Interviewer: The target is very short patch repair endonuclease: MTDVVSSEKRSQMMSGIRSKNTGPEMIVRRELHARGFRYRLHAKELPGKPDLVFPRYRCVVMVHGCFWHGHDCHLFKLPGTRVDFWLAKINRNRQRDIEVREALQAQSWRVLEVWECDLRASKKFGYIPLVDRIENWICAEGT

The starting nanobody is: QVQLQESGGGLVQPGGSLRLSCAASGTIIRINDMGWYRQAPGKERELVASITPSRLELYAESVEGRFTISRDNVKNTLYLQMNSLKPEDTAMYYCRDEDTESWGQGTQVTVSS

Predicted starting complex, target first:
Amino acid sequence: MTDVVSSEKRSQMMSGIRSKNTGPEMIVRRELHARGFRYRLHAKELPGKPDLVFPRYRCVVMVHGCFWHGHDCHLFKLPGTRVDFWLAKINRNRQRDIEVREALQAQSWRVLEVWECDLRASKKFGYIPLVDRIENWICAEGT
Amino acid sequence: QVQLQESGGGLVQPGGSLRLSCAASGTIIRINDMGWYRQAPGKERELVASITPSRLELYAESVEGRFTISRDNVKNTLYLQMNSLKPEDTAMYYCRDEDTESWGQGTQVTVSS
Repeated sequence: MTDVVSSEKRSQMMSGIRSKNTGPEMIVRRELHARGFRYRLHAKELPGKPDLVFPRYRCVVMVHGCFWHGHDCHLFKLPGTRVDFWLAKINRNRQRDIEVREALQAQSWRVLEVWECDLRASKKFGYIPLVDRIENWICAEGT
Repeated sequence: QVQLQESGGGLVQPGGSLRLSCAASGTIIRINDMGWYRQAPGKERELVASITPSRLELYAESVEGRFTISRDNVKNTLYLQMNSLKPEDTAMYYCRDEDTESWGQGTQVTVSS
């Protein structure tokens, strides 16, 4: 007897997959869009394929996971095993982040890094203060 | 084993200033989200300000522009600079380490003529 997932359950599973794309980053992007900002996602033609690109303002926003990018915060904890392996992987990511930022800046792009811990901290404020900071940063260079 | 000790509260006239301090031990505030909360008599405790490891400052609308949160990583101490104080700022002020969910015992701020 085959264990076939019903059509209703299959549809619900796909909805669950799509709902995982509505995390904190999506909320921030939707609020920026509602405020009139237009952006491109993961532009392949730019160094590092920045998460958000705002061509009108010549700036990019990079959203970094704190573990994978080695942020100096409580979310960065090395696993208890294979420490040398993880350190090497994280240090390569850190070096790549530096190279990407420098390459973008050499092309006159302004770069803002938004960390996972910032997203988590701003949740209790409905993310609005973080969106305000991003908006102010995007616009402030023109004043 | 986290200990948070607030100080710097007191009685001040409207328009005055106070600086609150929160000395922390048993935790490293540089890598944690840290916050100031307040509770007025008969009201719920509310978040006033918080600061992230990357120094993103988050403020309640009622205090933005008047209060400034900061920290000294060497002294492991969190601060709240309160300017242009109003009677409605009267409350017990608490320091909180958001990651350990630890609270200080509070320091009273009273704004009265």

Designer: All structures and binding changes here are a model's predictions, not measurements.

Interviewer: Numbering the nanobody sequentially, do I to T at position 31 and D to E at position 33 make a better binder?

Designer: Yes, predicted far better, and this becomes the running best. The start has no reliable placement on the target. Now, in CDR1, T31 rests against target D72 and C73 and forms a backbone-to-backbone hydrogen bond with H74. Binder E33 contacts target A121 and makes a salt bridge with K124. Glutamate's extra reach may help, but neither mutation is tested alone.

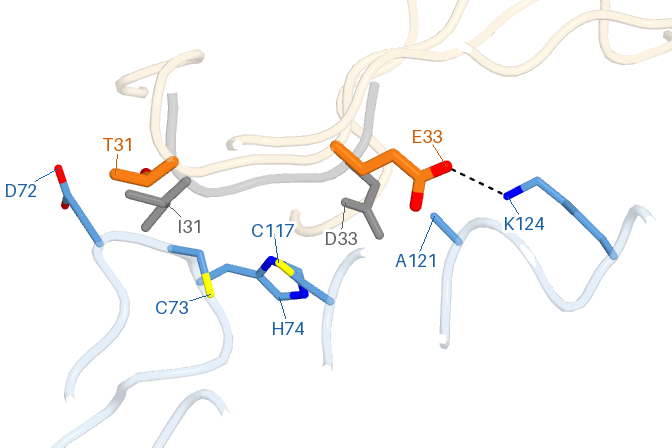
I to T at position 31 and D to E at position 33, old side chains gray and new orange, with target D72, H74 and K124 in blue. Dashes in these pictures mark polar contacts in a single prediction; the text follows the consensus of the predictions, so the two can differ.

Interviewer: Would L to T at position 58 and Y to W at position 59 hurt the grip?

Designer: Yes, predicted binding weakens sharply. In CDR2, L58 lay against target A121, S122, F125 and P129, while Y59 only grazed F125. The variant has no convincing placement, perhaps because small, polar threonine covers that largely hydrophobic patch poorly.

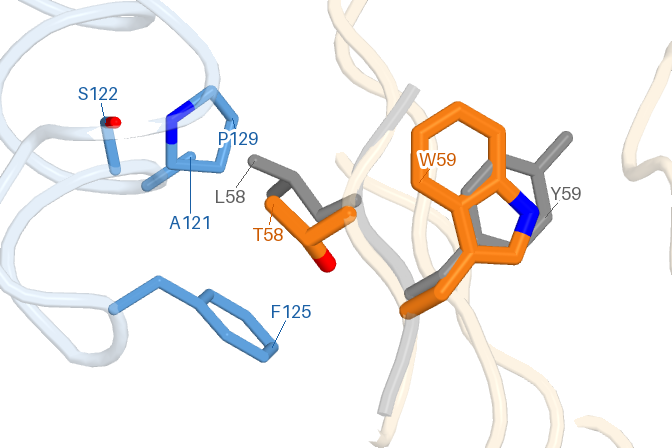
L to T at position 58 and Y to W at position 59, overlaid on the earlier pose near target F125.

Interviewer: Do L to R at position 56 and D to K at position 99 make a better or worse binder?

Designer: A far worse one, as modelled, with no settled position. Binder L56 nestled among target D118, P129, L130 and R133, and D99 in CDR3 hydrogen-bonded to target H74. Arginine might repel R133, though the charge reversal at 99 could also matter.

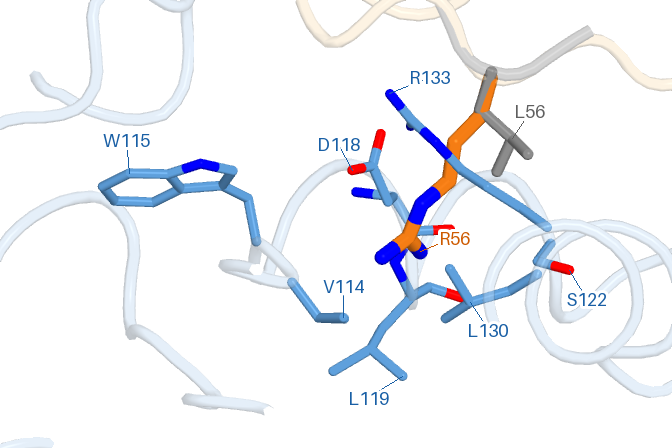
L to R at position 56, overlaid on the earlier pose near target D118, L130 and R133.

Interviewer: Is binding predicted to improve with P to I at position 53 and S to T at position 54?

Designer: No, it is predicted far worse. Binder I53 adds target H71 to proline's contacts with C73 and C117. Binder T54 keeps serine's hydrogen bonds to target D118 and R133 and adds packing against D118. Binder E33 loses target A121, but these contacts hardly explain the drop.

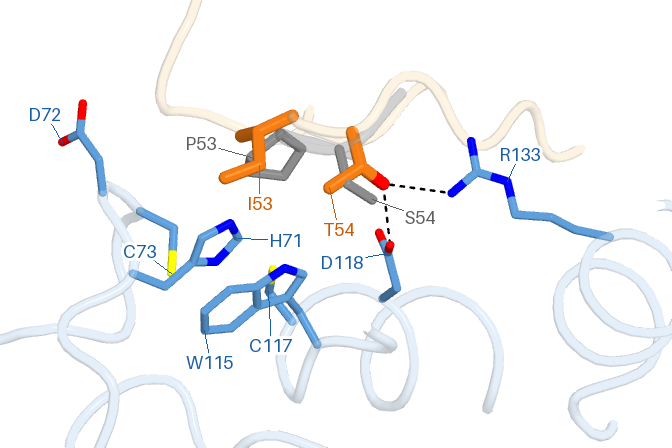
P to I at position 53 and S to T at position 54, near target C73, D118 and R133.

Interviewer: Would R to Y at position 30 and L to T at position 58 weaken binding?

Designer: Yes, greatly, in the prediction, and the placement becomes uncertain. Binder R30 formed a salt bridge with target D72, which neutral tyrosine cannot replace. Leucine 58 is also gone again, so the blame cannot be divided.

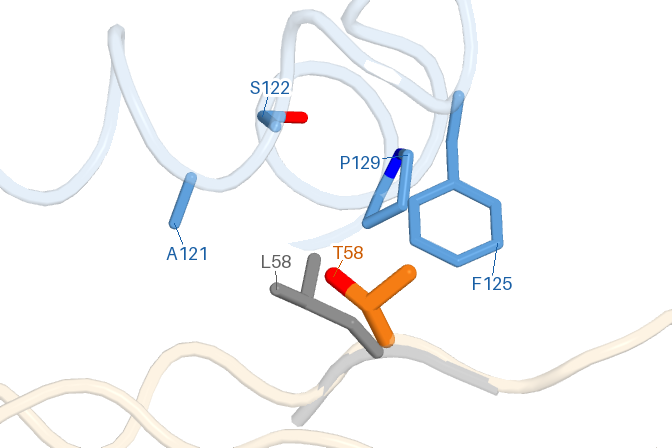
L to T at position 58, overlaid on the earlier pose near target F125 and P129.

Interviewer: Is T to D at position 31 better or worse?

Designer: Predicted far worse. The backbone bond to target H74 survives, but threonine's packing against D72 and C73 disappears, as does binder R30's salt bridge. The new negative charge plausibly repels target D72.

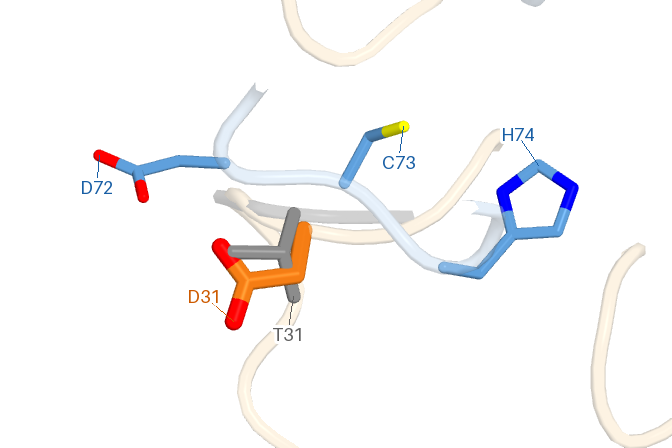
T to D at position 31, beside target D72, C73 and H74.

Interviewer: Do S to L at position 50 and L to W at position 58 give the better binder?

Designer: No, predicted much worse. Position 50 trades a glancing touch on target K124 for contact with F125, but W58 keeps only F125 of leucine's partners. Binder E33 and L47 lose their packing against target A121 and K124, respectively. The added bulk may push the surfaces apart.

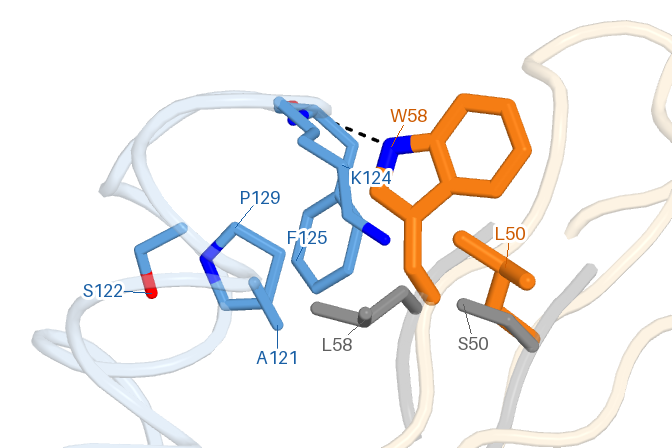
S to L at position 50 and L to W at position 58, near target K124 and F125.

Interviewer: Would L to S at position 56 loosen the hold?

Designer: Yes, predicted binding falls steeply, with no dependable pose. Serine is probably too small and polar to fill leucine's place beside target P129 and L130.

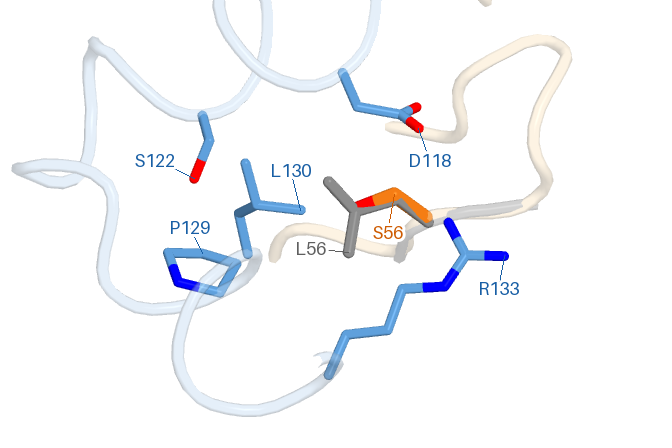
L to S at position 56, overlaid on the earlier pose near target P129 and L130.

Interviewer: Does L to R at position 58 help or harm?

Designer: It badly harms predicted binding, leaving no clear docking arrangement. Burying a charge where leucine met target F125 and P129 is likely costly.

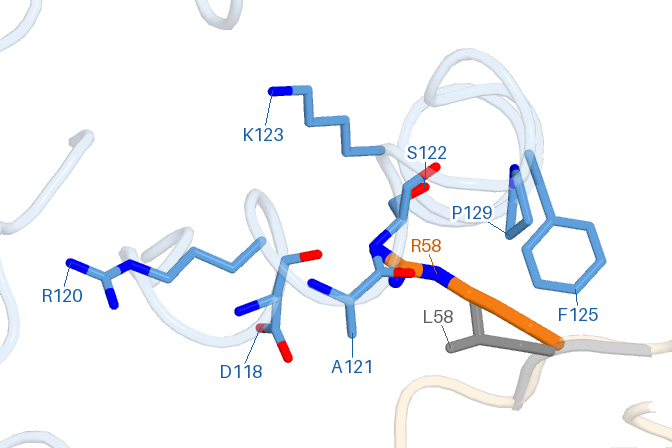
L to R at position 58, overlaid on the earlier pose near target F125 and P129.

Interviewer: Are N to R at position 32 and E to Y at position 98 an improvement?

Designer: No, predicted comparable, so neither is kept. Binder R32 only brushes target H74, as asparagine did. Binder Y98 grazes target K124, where glutamate had no steady partner, and binder D99 loses its hydrogen bond to H74. Both mutated side chains seem peripheral.

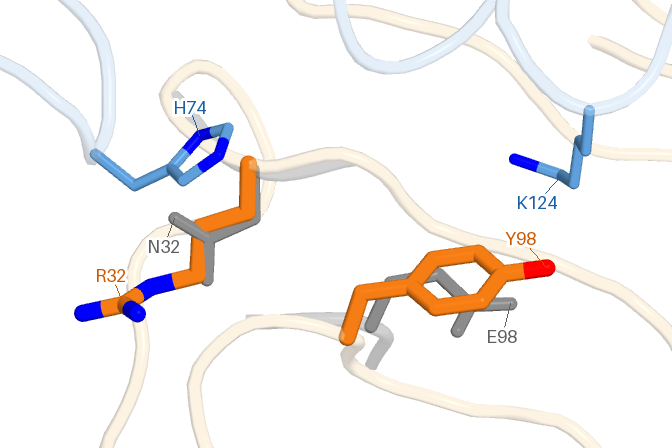
N to R at position 32 and E to Y at position 98, near target H74 and K124.

Interviewer: Would S to P at position 54 and L to A at position 56 hurt?

Designer: Yes, modelled binding is far weaker and the pose unreliable. Binder S54 hydrogen-bonded to target D118 and R133, and proline has neither a hydroxyl nor a backbone NH. Alanine also removes most of leucine's packing surface. Either could be responsible.

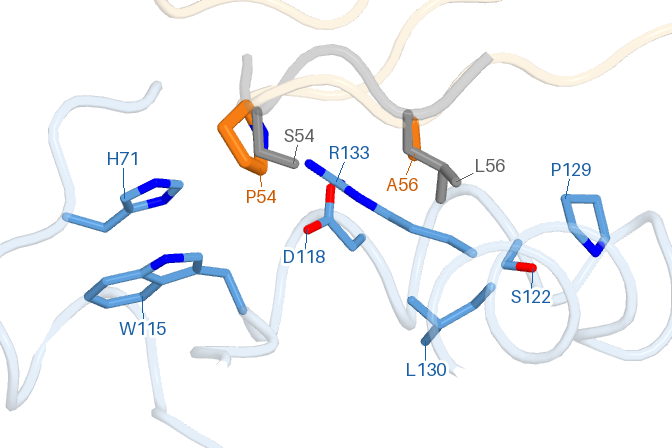
S to P at position 54 and L to A at position 56, overlaid on the earlier pose near target D118 and R133.

Interviewer: Is S to T at position 54, alone, better or worse?

Designer: Predicted better, and it becomes the running best. Threonine keeps the hydrogen bonds to target D118 and R133 and adds packing against D118, presumably through its methyl group. Binder R55 gains a backbone hydrogen bond to R133. This suggests isoleucine 53 was the problem in the earlier pairing.

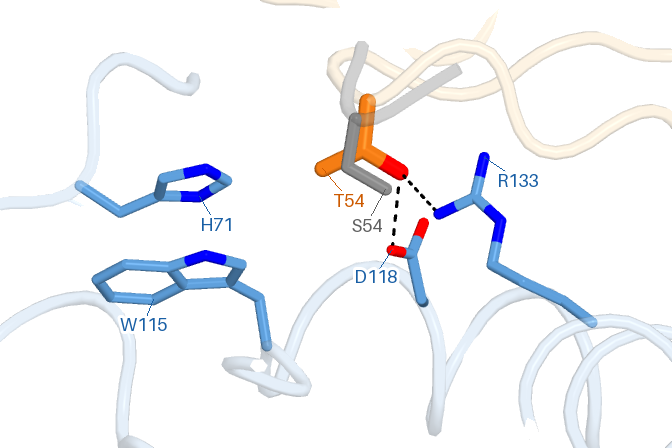
S to T at position 54, beside target D118 and R133.

Interviewer: Does L to I at position 56 give a better binder?

Designer: No, predicted far worse, without a trustworthy placement. Isoleucine is also hydrophobic but branches nearer the backbone, so the niche among target D118, P129, L130 and R133 appears to select for shape.

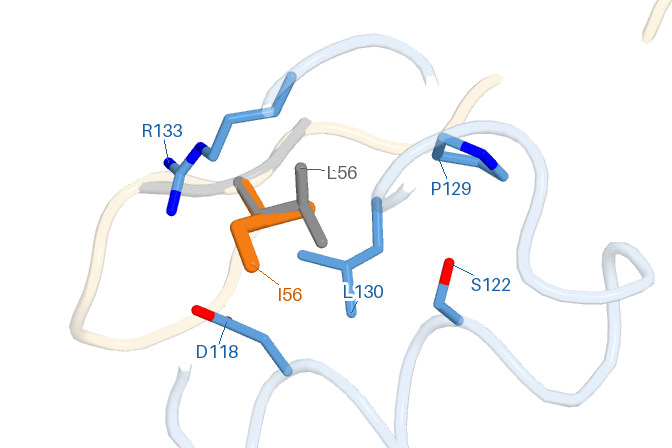
L to I at position 56, overlaid on the earlier pose near target P129 and L130.

Interviewer: Would N to S at position 32 and T to S at position 54 weaken the grip?

Designer: Yes, predicted binding weakens. Position 32 loses its faint touch on target H74, and position 54 its packing against D118. Binder R55's bond to target R133 and L56's contact with target P129 also go. This fits the earlier preference for threonine, though S32 may contribute.

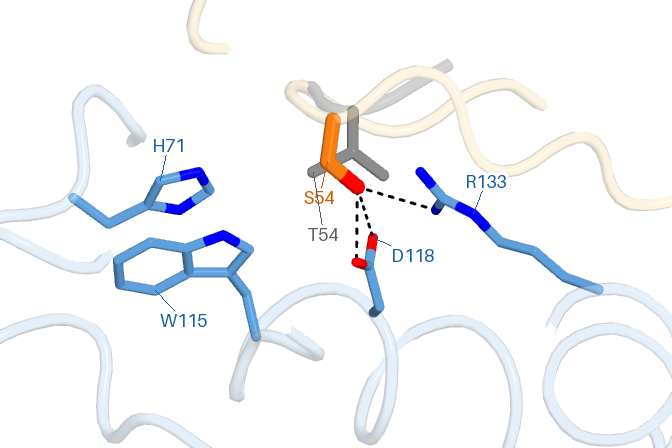
T to S at position 54, beside target D118 and R133.

Interviewer: Does N to H at position 32 make a better or worse binder?

Designer: A better one, as predicted, and the new running best. Histidine sits against target H74, which asparagine only skimmed, perhaps because a ring offers more surface. The gain comes despite binder L56 losing target P129 and binder D99 losing its hydrogen bond to H74.

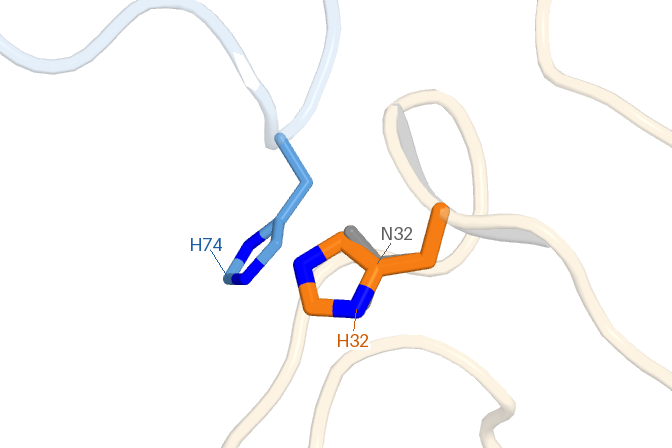
N to H at position 32, beside target H74.

Interviewer: Is the round with L to M at position 58 and D to N at position 99 an improvement?

Designer: Yes, predicted better, and both carry forward. Flexible, hydrophobic M58 keeps target A121, F125 and P129 and recovers S122. Binder N99 stays against target H74 and restores the hydrogen bond. Binder L56 regains P129, while binder H32 loses its packing with H74. Neither mutation can be credited separately.

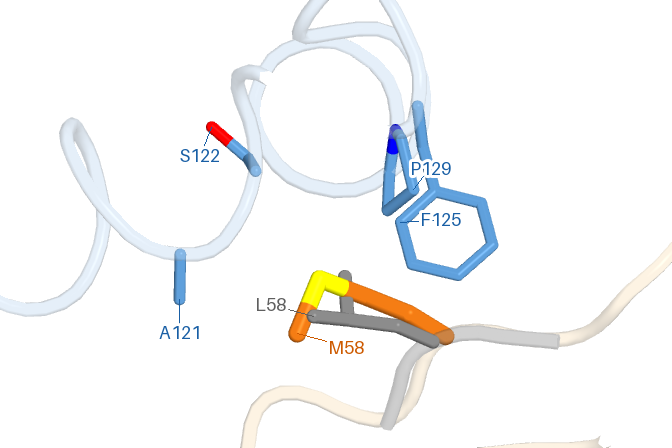
L to M at position 58, near target A121, S122, F125 and P129.

Interviewer: Would P to F at position 53 and M to Y at position 58 hurt binding?

Designer: Yes, predicted binding is far weaker, with no well-defined pose. Binder P53 rested on target C73, and M58 on the patch around target F125. Aromatic rings may crowd these sites, and losing proline may alter the loop.

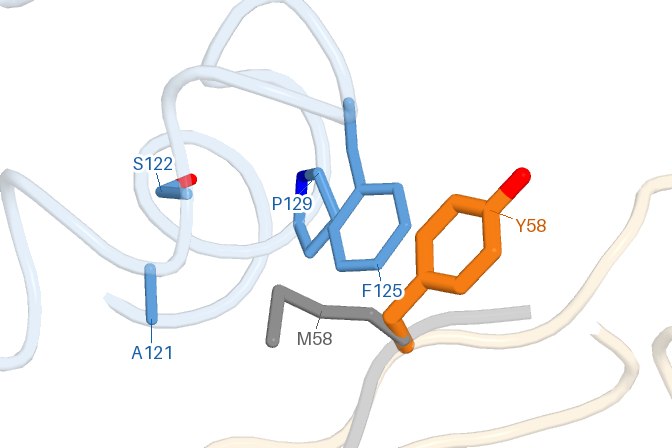
M to Y at position 58, overlaid on the earlier pose near target F125 and P129.

Interviewer: Which design is best overall?

Designer: The one carrying T31, H32, E33, T54, M58 and N99, predicted to bind far better than the start: QVQLQESGGGLVQPGGSLRLSCAASGTIIRTHEMGWYRQAPGKERELVASITPTRLEMYAESVEGRFTISRDNVKNTLYLQMNSLKPEDTAMYYCRDENTESWGQGTQVTVSS

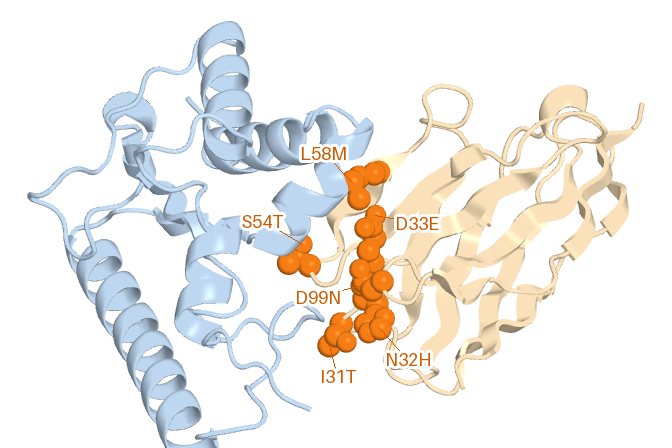
The final complex, target pale blue and binder pale orange, with side chains that differ from the start as orange spheres.

Interviewer: What does this target want from a binder?

Designer: The predictions favor closely fitted hydrophobic side chains in CDR2: leucine at 56 beside target P129 and L130, and methionine or leucine at 58 against target F125, which framework L47 also touches. They favor proline at 53 and threonine at 54, which joins binder T52 in hydrogen-bonding to target D118.

In CDR1, they favor complementary charges, R30 facing target D72 and E33 facing target K124, with neutral threonine at 31. Around target H74 they favor binder H32 and N99, although H32's packing does not persist.

They disfavor negative charge at 31, every replacement tried at 56, and arginine at 58. Threonine or aromatics at 58 and larger residues at 53 also look risky, though these appear only in paired mutations.